The starting design is an 85-residue minibinder of five strands and two helices, set against L-rhamnose mutarotase from Marinilabiliales.

Target sequence: MMEEPSTKKKLQRVCLTLDLVNDPNLISEYKKYHRPANTWEVIIEGIRNAGIEIMDIYNVDNRLFMICEFPSELSLVECWRKMADAPKQDEWAELMAKFQQALPGHKLEWVEMERIFTLNNTN

Starting binder: EEEEEEEEEVTPEQVEKFLRRVKRYERLNKGVRVTIRREGNRIIVTVYDIESPNPSRYYATFEFDGDRVRMRLYSREFALLFASI

The two are predicted to dock like this:
Amino acid sequence: MMEEPSTKKKLQRVCLTLDLVNDPNLISEYKKYHRPANTWEVIIEGIRNAGIEIMDIYNVDNRLFMICEFPSELSLVECWRKMADAPKQDEWAELMAKFQQALPGHKLEWVEMERIFTLNNTN
Amino acid sequence: EEEEEEEEEVTPEQVEKFLRRVKRYERLNKGVRVTIRREGNRIIVTVYDIESPNPSRYYATFEFDGDRVRMRLYSREFALLFASI
């Protein structure tokens, strides 16, 4: 019988959504900023330094969906607060605001989504 | 959603950065108003949403003692305003 050491951190997953201004040129430009060559390095480093291990953003039409994973001992708020400390985050946020559109009834921000179904009961 | 008070020590520079961020939030969000009030050694920031039945939901206080400042947040979600991607 072989025992493996347990060193893997447990991650929690939070999903978020936001819209883009429904203009094909602005949508295309937003996507361009999220290609590896175009995302500011200090923003990427800020995400990693915040403890976020997975951040994937998906798009259809003018809708965005983000999967964000980080160690279970952290919270989304703690991660976002730490991300805000990144150099040029204020400049980046100002730039992103040109493309982003608030969901109806919400302010201009990524909105945490409720998981309403899960196939496996693993939390 | 449950609101929680958080307290931490910040620098005066961090206070100025916070104030600029809430004013940006006000500018970018129609129907949001920010008031900044001084009360002795405290600065009280209220974010007022005229479209909400609870218009003073988000606010913060900064209490100054020389160079030391204690920040209290009356909504954890306040921090979500400070970063974007």

The binder's last residue, Ile85, sits among the target's His34, Met55, Ile57, Trp92 and Trp110, while Leu80 on its second helix rests against target Leu76, Val77 and Trp80. Around this hydrophobic centre, salt bridges join the binder's first strand to target Arg81, its first helix to target Asp90 and Glu94, and its Asp49 and Glu51 to target Lys107. All structures and binding effects described here are inferred by computation, not measured.

## Design 1: positions 52 and 68

The first swaps are serine 52 to aspartate, in a loop, and arginine 68 to serine, on the fifth strand. Neither original residue has a lasting contact with the target. Predicted affinity is essentially unchanged. The replacements also find no partner, which probably explains the indifference, and the starting design remains the running best.

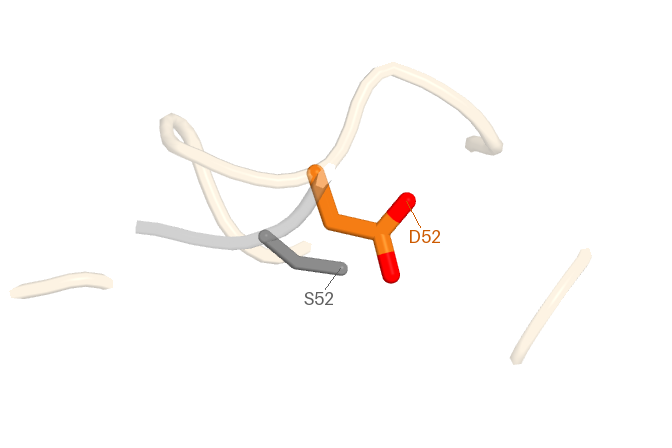
Serine 52 to aspartate, with the old side chain gray and the new one orange; target residues, blue in close-ups, are too distant to appear. Each close-up shows one of several predicted models, with close polar atoms joined by dashes; some don't hold up in repeat predictions, and the text doesn't count them.

## Design 2: positions 80 and 85

Leucine 80 to isoleucine and isoleucine 85 to lysine alter both residues of the hydrophobic centre. The design underperforms in silico. Ile80 has no steady contact, and Lys85 lies against only target Ile47, without the former backbone hydrogen bonds. A charge in a nonpolar pocket is probably costly, though the different branching at position 80 may also matter.

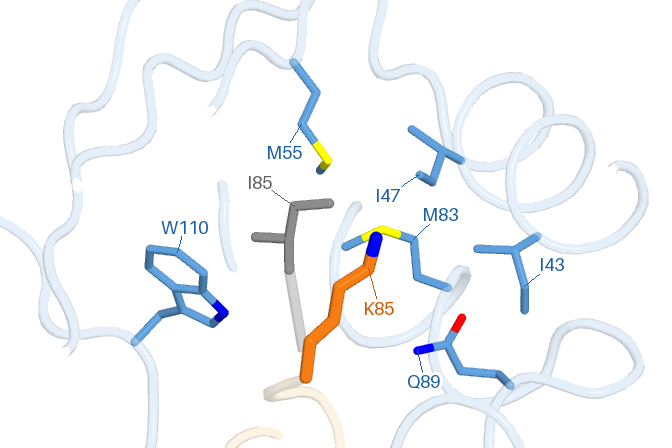
Isoleucine 85 to lysine near target Ile47, Met55 and Trp110, with the old binder laid onto the new pose.

## Design 3: position 77

Glutamate 77 to arginine reverses a charge on the second helix, where the glutamate has no regular target partner. Predicted affinity rises, and this becomes the running best. Arg77 forms a salt bridge with target Glu109, so the gain plausibly comes from facing an acidic patch with a positive charge. Contacts shift elsewhere too, and binder Gln14 gains a hydrogen bond to target Asp85.

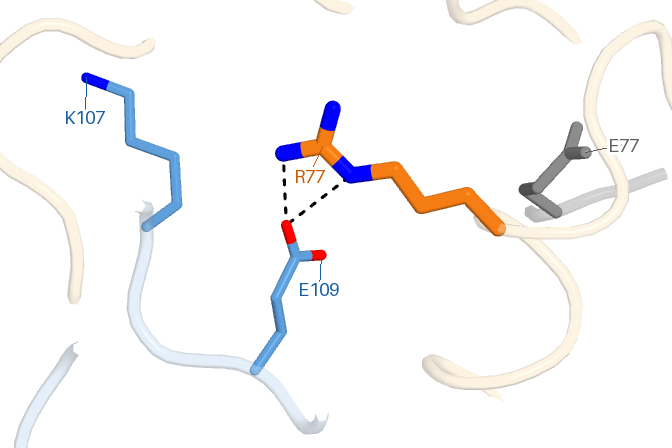
Glutamate 77 to arginine, with target Lys107 and Glu109.

## Design 4: position 85

Isoleucine 85 to valine trims a side chain that now touches target Ile47, Met55 and Met66. The swap is predicted to be neutral and is not kept. Val85 meets target Met55, Met66 and Trp110 and retains a backbone hydrogen bond to target Gln100, suggesting that the pocket accepts either branched hydrocarbon.

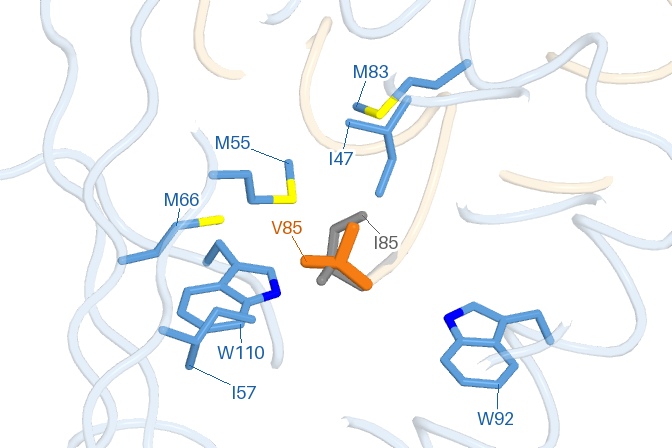
Isoleucine 85 to valine among target Ile47, Met55, Met66 and Trp110.

## Design 5: positions 8 and 21

Glutamate 8 to arginine and arginine 21 to tyrosine replace the salt-bridge partners of target Arg81 and Asp90, respectively. The design scores far below the running best. It cannot be placed reliably on the target, so its contacts are unknown. Repulsion between binder Arg8 and target Arg81 is a reasonable suspicion, but neither swap is tested alone.

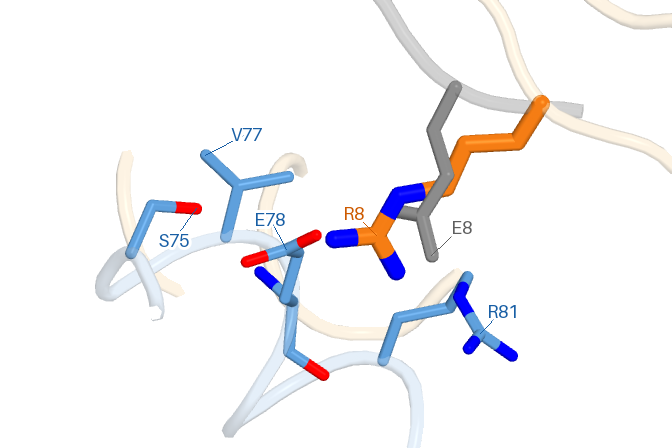
Glutamate 8 to arginine near target Glu78 and Arg81, with the variant laid onto the earlier pose.

## Design 6: position 6

On the first strand, glutamate 6 to isoleucine changes a residue that leans on target Val77. By the model, the design is about as likely to bind as the running best, and Glu6 stays. Ile6 touches the same valine, apparently gaining little from being more hydrophobic.

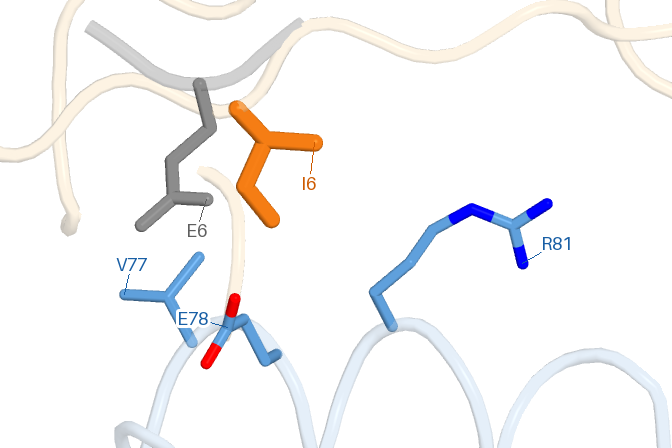
Glutamate 6 to isoleucine beside target Val77, Glu78 and Arg81, with the old binder laid onto the new pose.

## Design 7: positions 71 and 73

The fifth strand takes two swaps, methionine 71 to glutamine and leucine 73 to alanine. The methionine grazes target Val77 and Arg81, and the leucine rests on that valine. Predicted affinity falls. Gln71 only brushes the arginine, and Ala73 loses the valine contact. Thinner hydrophobic cover over target Val77 may be responsible, and either swap could contribute.

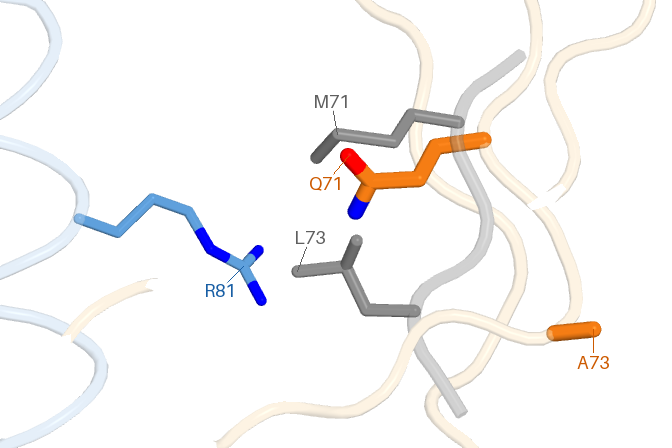
Methionine 71 to glutamine and leucine 73 to alanine near target Arg81, with the old binder laid onto the new pose.

## Design 8: positions 30 and 83

Lysine 30 to glutamine accompanies alanine 83 to tyrosine. The lysine just reaches target Lys107, while the alanine touches target Met83 and Gln89 and makes a backbone hydrogen bond to target Trp80. The pair scores about level with the running best and is set aside. Gln30 gains a backbone hydrogen bond to target Lys107, and Tyr83 trades the tryptophan hydrogen bond for packing. There seems to be room for a ring here, without evident reward.

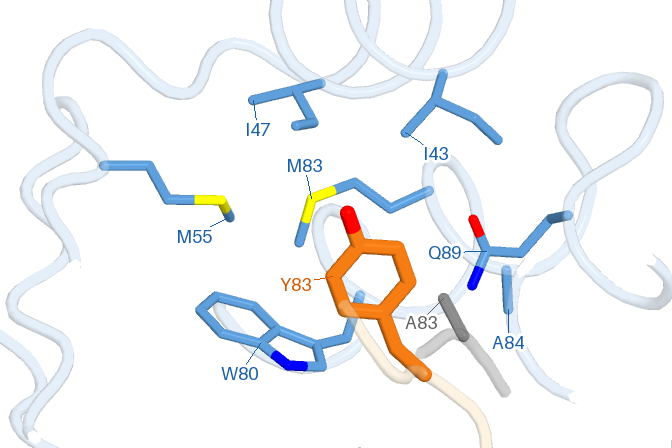
Alanine 83 to tyrosine, with target Trp80, Met83 and Gln89.

## Design 9: positions 24 and 76

This design combines arginine 24 to histidine with arginine 76 to phenylalanine. Arg24 skims target Ala93 and Glu94, and Arg76 lies against target Leu76 while pairing with target Glu112. Predicted affinity falls steeply. His24 touches target Glu94 and Phe76 touches target Val77, but neither forms a salt bridge. Removing two positive charges beside acidic residues is a likely cause, with the share of each unresolved.

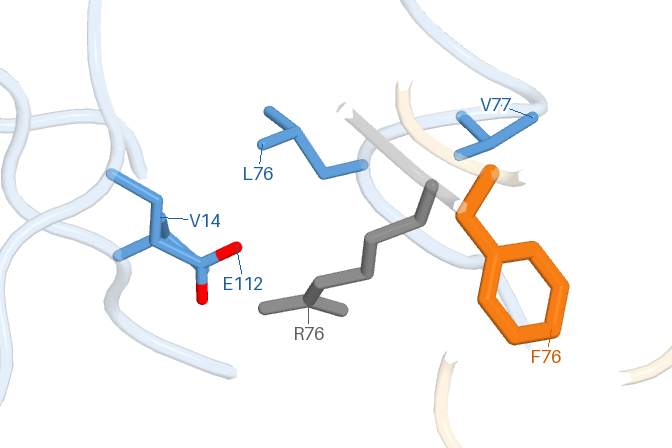
Arginine 76 to phenylalanine, with target Leu76, Val77 and Glu112.

## Design 10: positions 77 and 80

Arginine 77 to glutamate replaces the partner of target Glu109, and leucine 80 to aspartate changes the residue nestled against target Leu16, Leu76 and Trp80. The design underperforms by a wide margin in silico. Glu77 has no steady contact, and Asp80 makes only glancing ones. Besides undoing the earlier gain, the swaps put a carboxylate at a nonpolar patch, which probably adds to the loss.

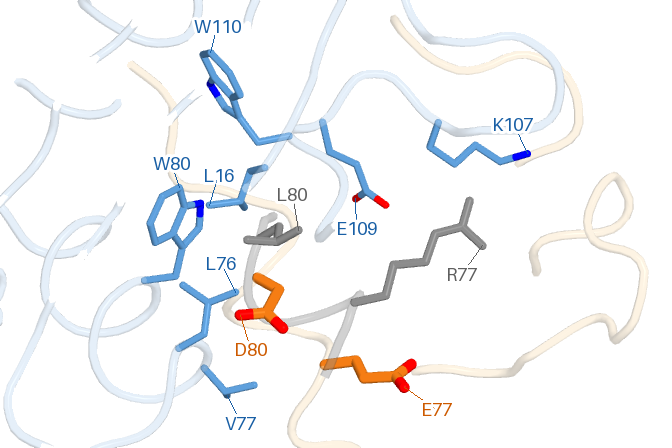
Leucine 80 to aspartate and arginine 77 to glutamate, with target Leu16, Leu76, Trp80 and Glu109.

## Design 11: position 24

Arginine 24 to lysine keeps the charge of a residue in light contact with target Ala93 and Glu94. The swap is predicted to be deleterious. Lys24 forms a salt bridge with that glutamate, but binder Arg27 loses its own. The new bridge therefore seems merely to displace an existing one, which does not fully explain the drop.

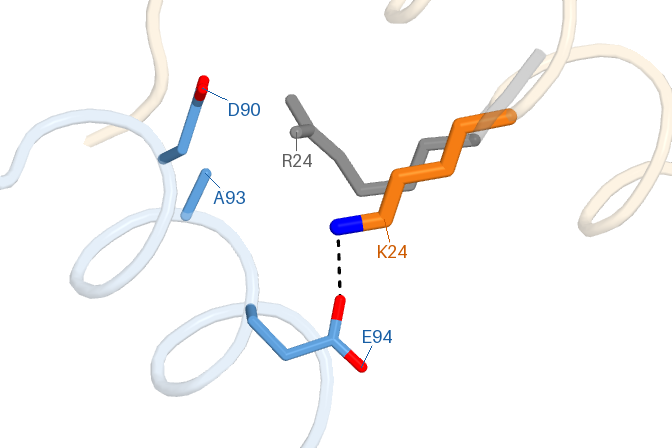
Arginine 24 to lysine, with target Asp90, Ala93 and Glu94.

## Design 12: position 21

Arginine 21 to phenylalanine replaces a first-helix residue that pairs with target Asp90. Predicted affinity holds about steady, and the arginine is retained. Phe21 lies across target Ala84, Gln89 and Asp90, so packing may offset the missing salt bridge. This tolerance of a ring hints that position 8 is the larger problem in design 5.

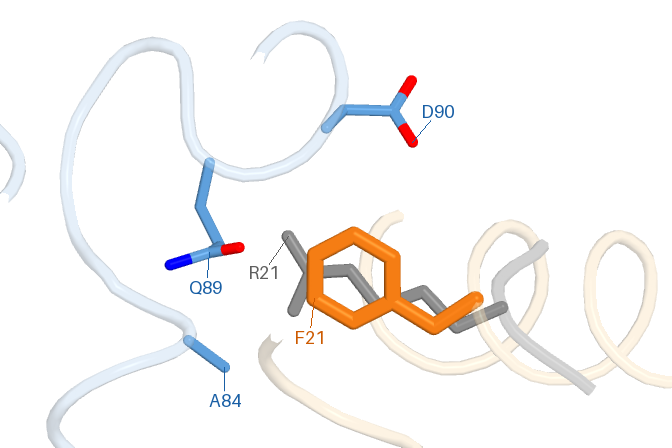
Arginine 21 to phenylalanine, with target Ala84, Gln89 and Asp90.

## Design 13: position 28

Leucine 28 to tyrosine enlarges a residue at the end of the first helix that touches target Leu108. In silico, the design performs much like the running best and is not adopted. Tyr28 keeps that contact, reaches target Ala97 and hydrogen-bonds to target Glu94. The added contacts may only repay the cost of displacing water from polar groups.

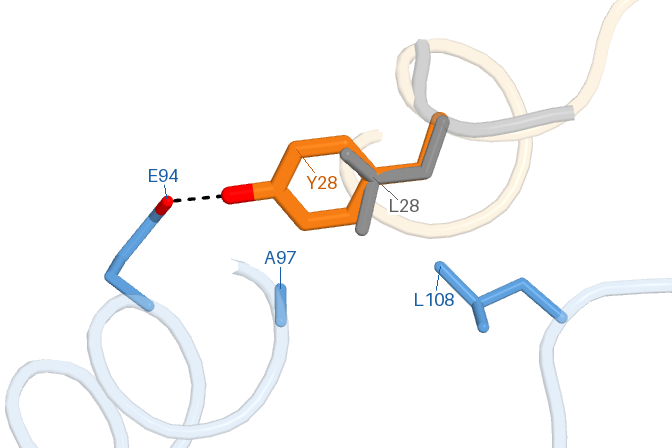
Leucine 28 to tyrosine, with target Glu94, Ala97 and Leu108.

## Design 14: positions 56 and 85

Serine 56 to proline is paired with isoleucine 85 to valine. The serine, in a loop, has no lasting target contact, while the isoleucine touches target Ile47, Met55 and Met66. The design outperforms the running best in silico, and both swaps carry forward.

Val85 again meets target Met55, Met66 and Trp110. Pro56 makes no steady contact, but its neighbours do: Arg57 lies against target Lys107 and takes over from Arg77 the salt bridge to target Glu109, to which binder Tyr58 adds a hydrogen bond. Binder Glu51 loses its bridge to the lysine. Since valine alone is neutral in design 4, the gain appears to need the proline, perhaps because it stiffens the loop and positions the next strand.

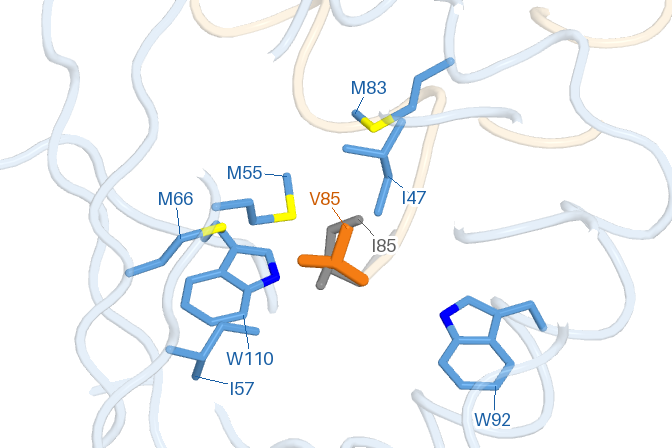
Isoleucine 85 to valine, with target Met55, Met66, Trp92 and Trp110.

## Design 15: positions 78 and 81

Phenylalanine 78 to asparagine and leucine 81 to methionine both fall on the second helix. Phe78 has no steady target contact, and Leu81 only grazes target Glu109. By the model, the design is far less likely to bind. Both new residues merely brush that glutamate, so their contacts explain little. The original side chains may instead support the binder's own fold.

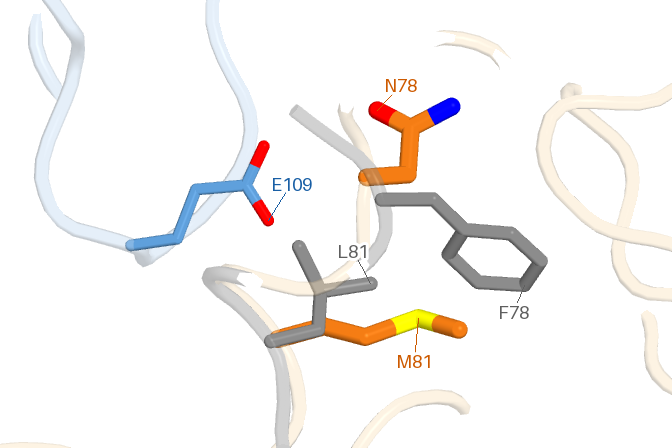
Leucine 81 to methionine and phenylalanine 78 to asparagine, with target Glu109.

## Design 16: positions 8 and 71

The swaps are glutamate 8 to aspartate and methionine 71 to leucine. Glu8 lies along target Val77, Glu78 and Arg81, hydrogen-bonding to the glutamate's backbone and pairing with the arginine, while Met71 lightly touches target Val77 and Arg81. The design scores below the running best. Asp8 keeps only its contacts with the arginine, Leu71 has no steady partner, and binder Arg57 and Tyr58 let go of target Glu109. Aspartate's shorter reach may matter, though its effect is not isolated.

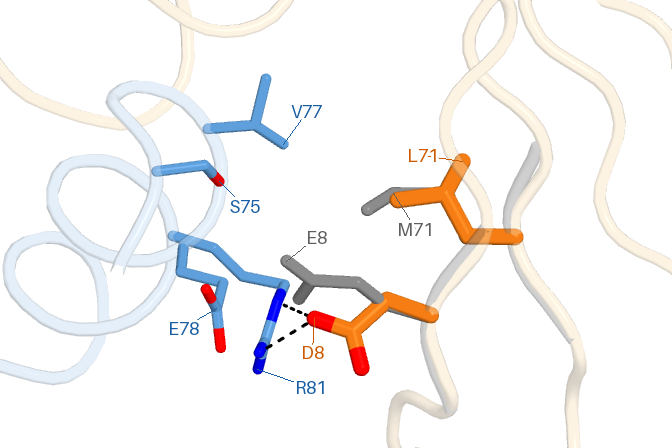
Glutamate 8 to aspartate and methionine 71 to leucine, with target Val77, Glu78 and Arg81.

## Design 17: positions 14 and 78

Glutamine 14 to glutamate comes with phenylalanine 78 to asparagine. Gln14 hydrogen-bonds to target Asp85, whereas Phe78 has no regular target partner. Predicted affinity falls sharply. Glu14 loses the aspartate, plausibly through charge repulsion, and Asn78 only skims target Val77 and Glu109. Asn78 is common to this large loss and that of design 15, which casts suspicion on it without proving it the cause.

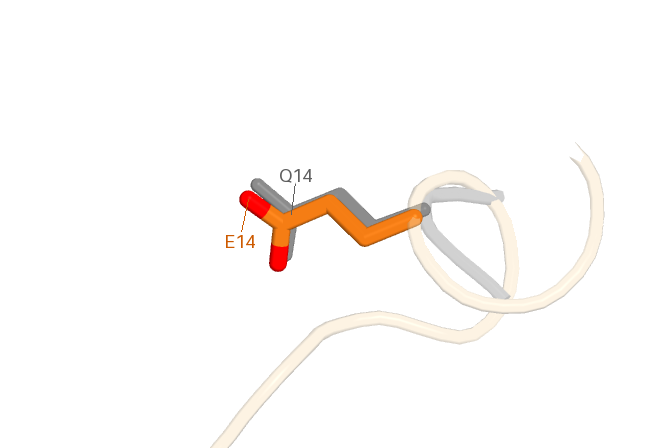
Glutamine 14 to glutamate, with the old binder laid onto the new pose and no target residue near enough to draw.

## Design 18: positions 8 and 82

Glutamate 8 to aspartate is now joined by phenylalanine 82 to serine. Glu8 spans target Val77, Glu78 and Arg81, and Phe82 just reaches target Ala84 and Gln89. The combination is predicted to be strongly deleterious. Asp8 retains only the salt bridge to the arginine, and Ser82 grazes the alanine. The loss exceeds that of design 16, suggesting that Phe82 contributes, perhaps by bracing the helix ahead of the binder's tail.

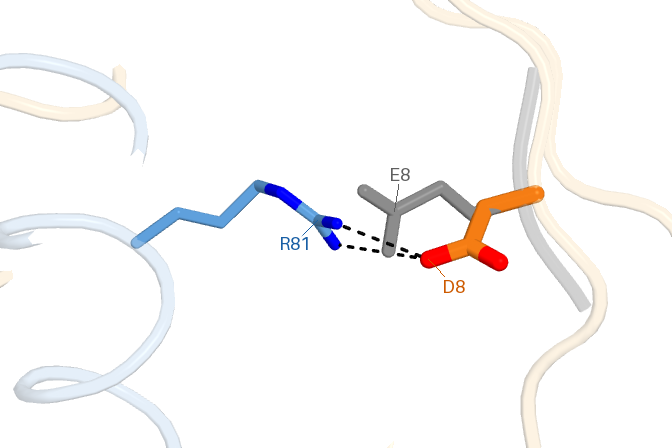
Glutamate 8 to aspartate beside target Arg81, with the old binder laid onto the new pose.

## What the target asks of a binder

The overall best is design 14, which scores far above the start and has a confidently predicted interface. It carries serine 56 to proline, glutamate 77 to arginine and isoleucine 85 to valine.

Final binder: EEEEEEEEEVTPEQVEKFLRRVKRYERLNKGVRVTIRREGNRIIVTVYDIESPNPPRYYATFEFDGDRVRMRLYSRRFALLFASV

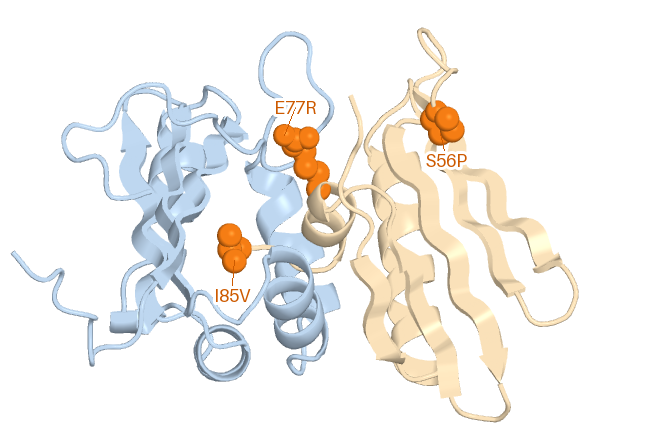
The final complex, with the target pale blue, the binder pale orange and side chains that differ from the start as orange spheres.

The predictions favor a hydrophobic centre, with valine or isoleucine at binder position 85 in the pocket around target Met55 and Met66, and leucine at 80 against target Leu16, Leu76 and Trp80. Around it they favor complementary polar groups. Binder Arg57, Arg76 and Arg77 face target Glu109 and Glu112, binder Glu8 reaches target Arg81, and uncharged binder Gln14 hydrogen-bonds to target Asp85. Proline at binder position 56 appears to help indirectly. Binder positions 6, 21, 28, 30 and 83 tolerate other side chains, but extra contacts there bring no predicted gain.

The predictions argue against charges at binder positions 80 and 85, shortening or reversing the charge of Glu8, and replacing Arg24 even with lysine. They also disfavor small or polar substitutes for the binder's Leu73, Phe78 and Phe82, although the two rings hardly meet the target. Apart from the lysine at 24, these cautions rest on paired swaps, so each is an inference about which residue matters.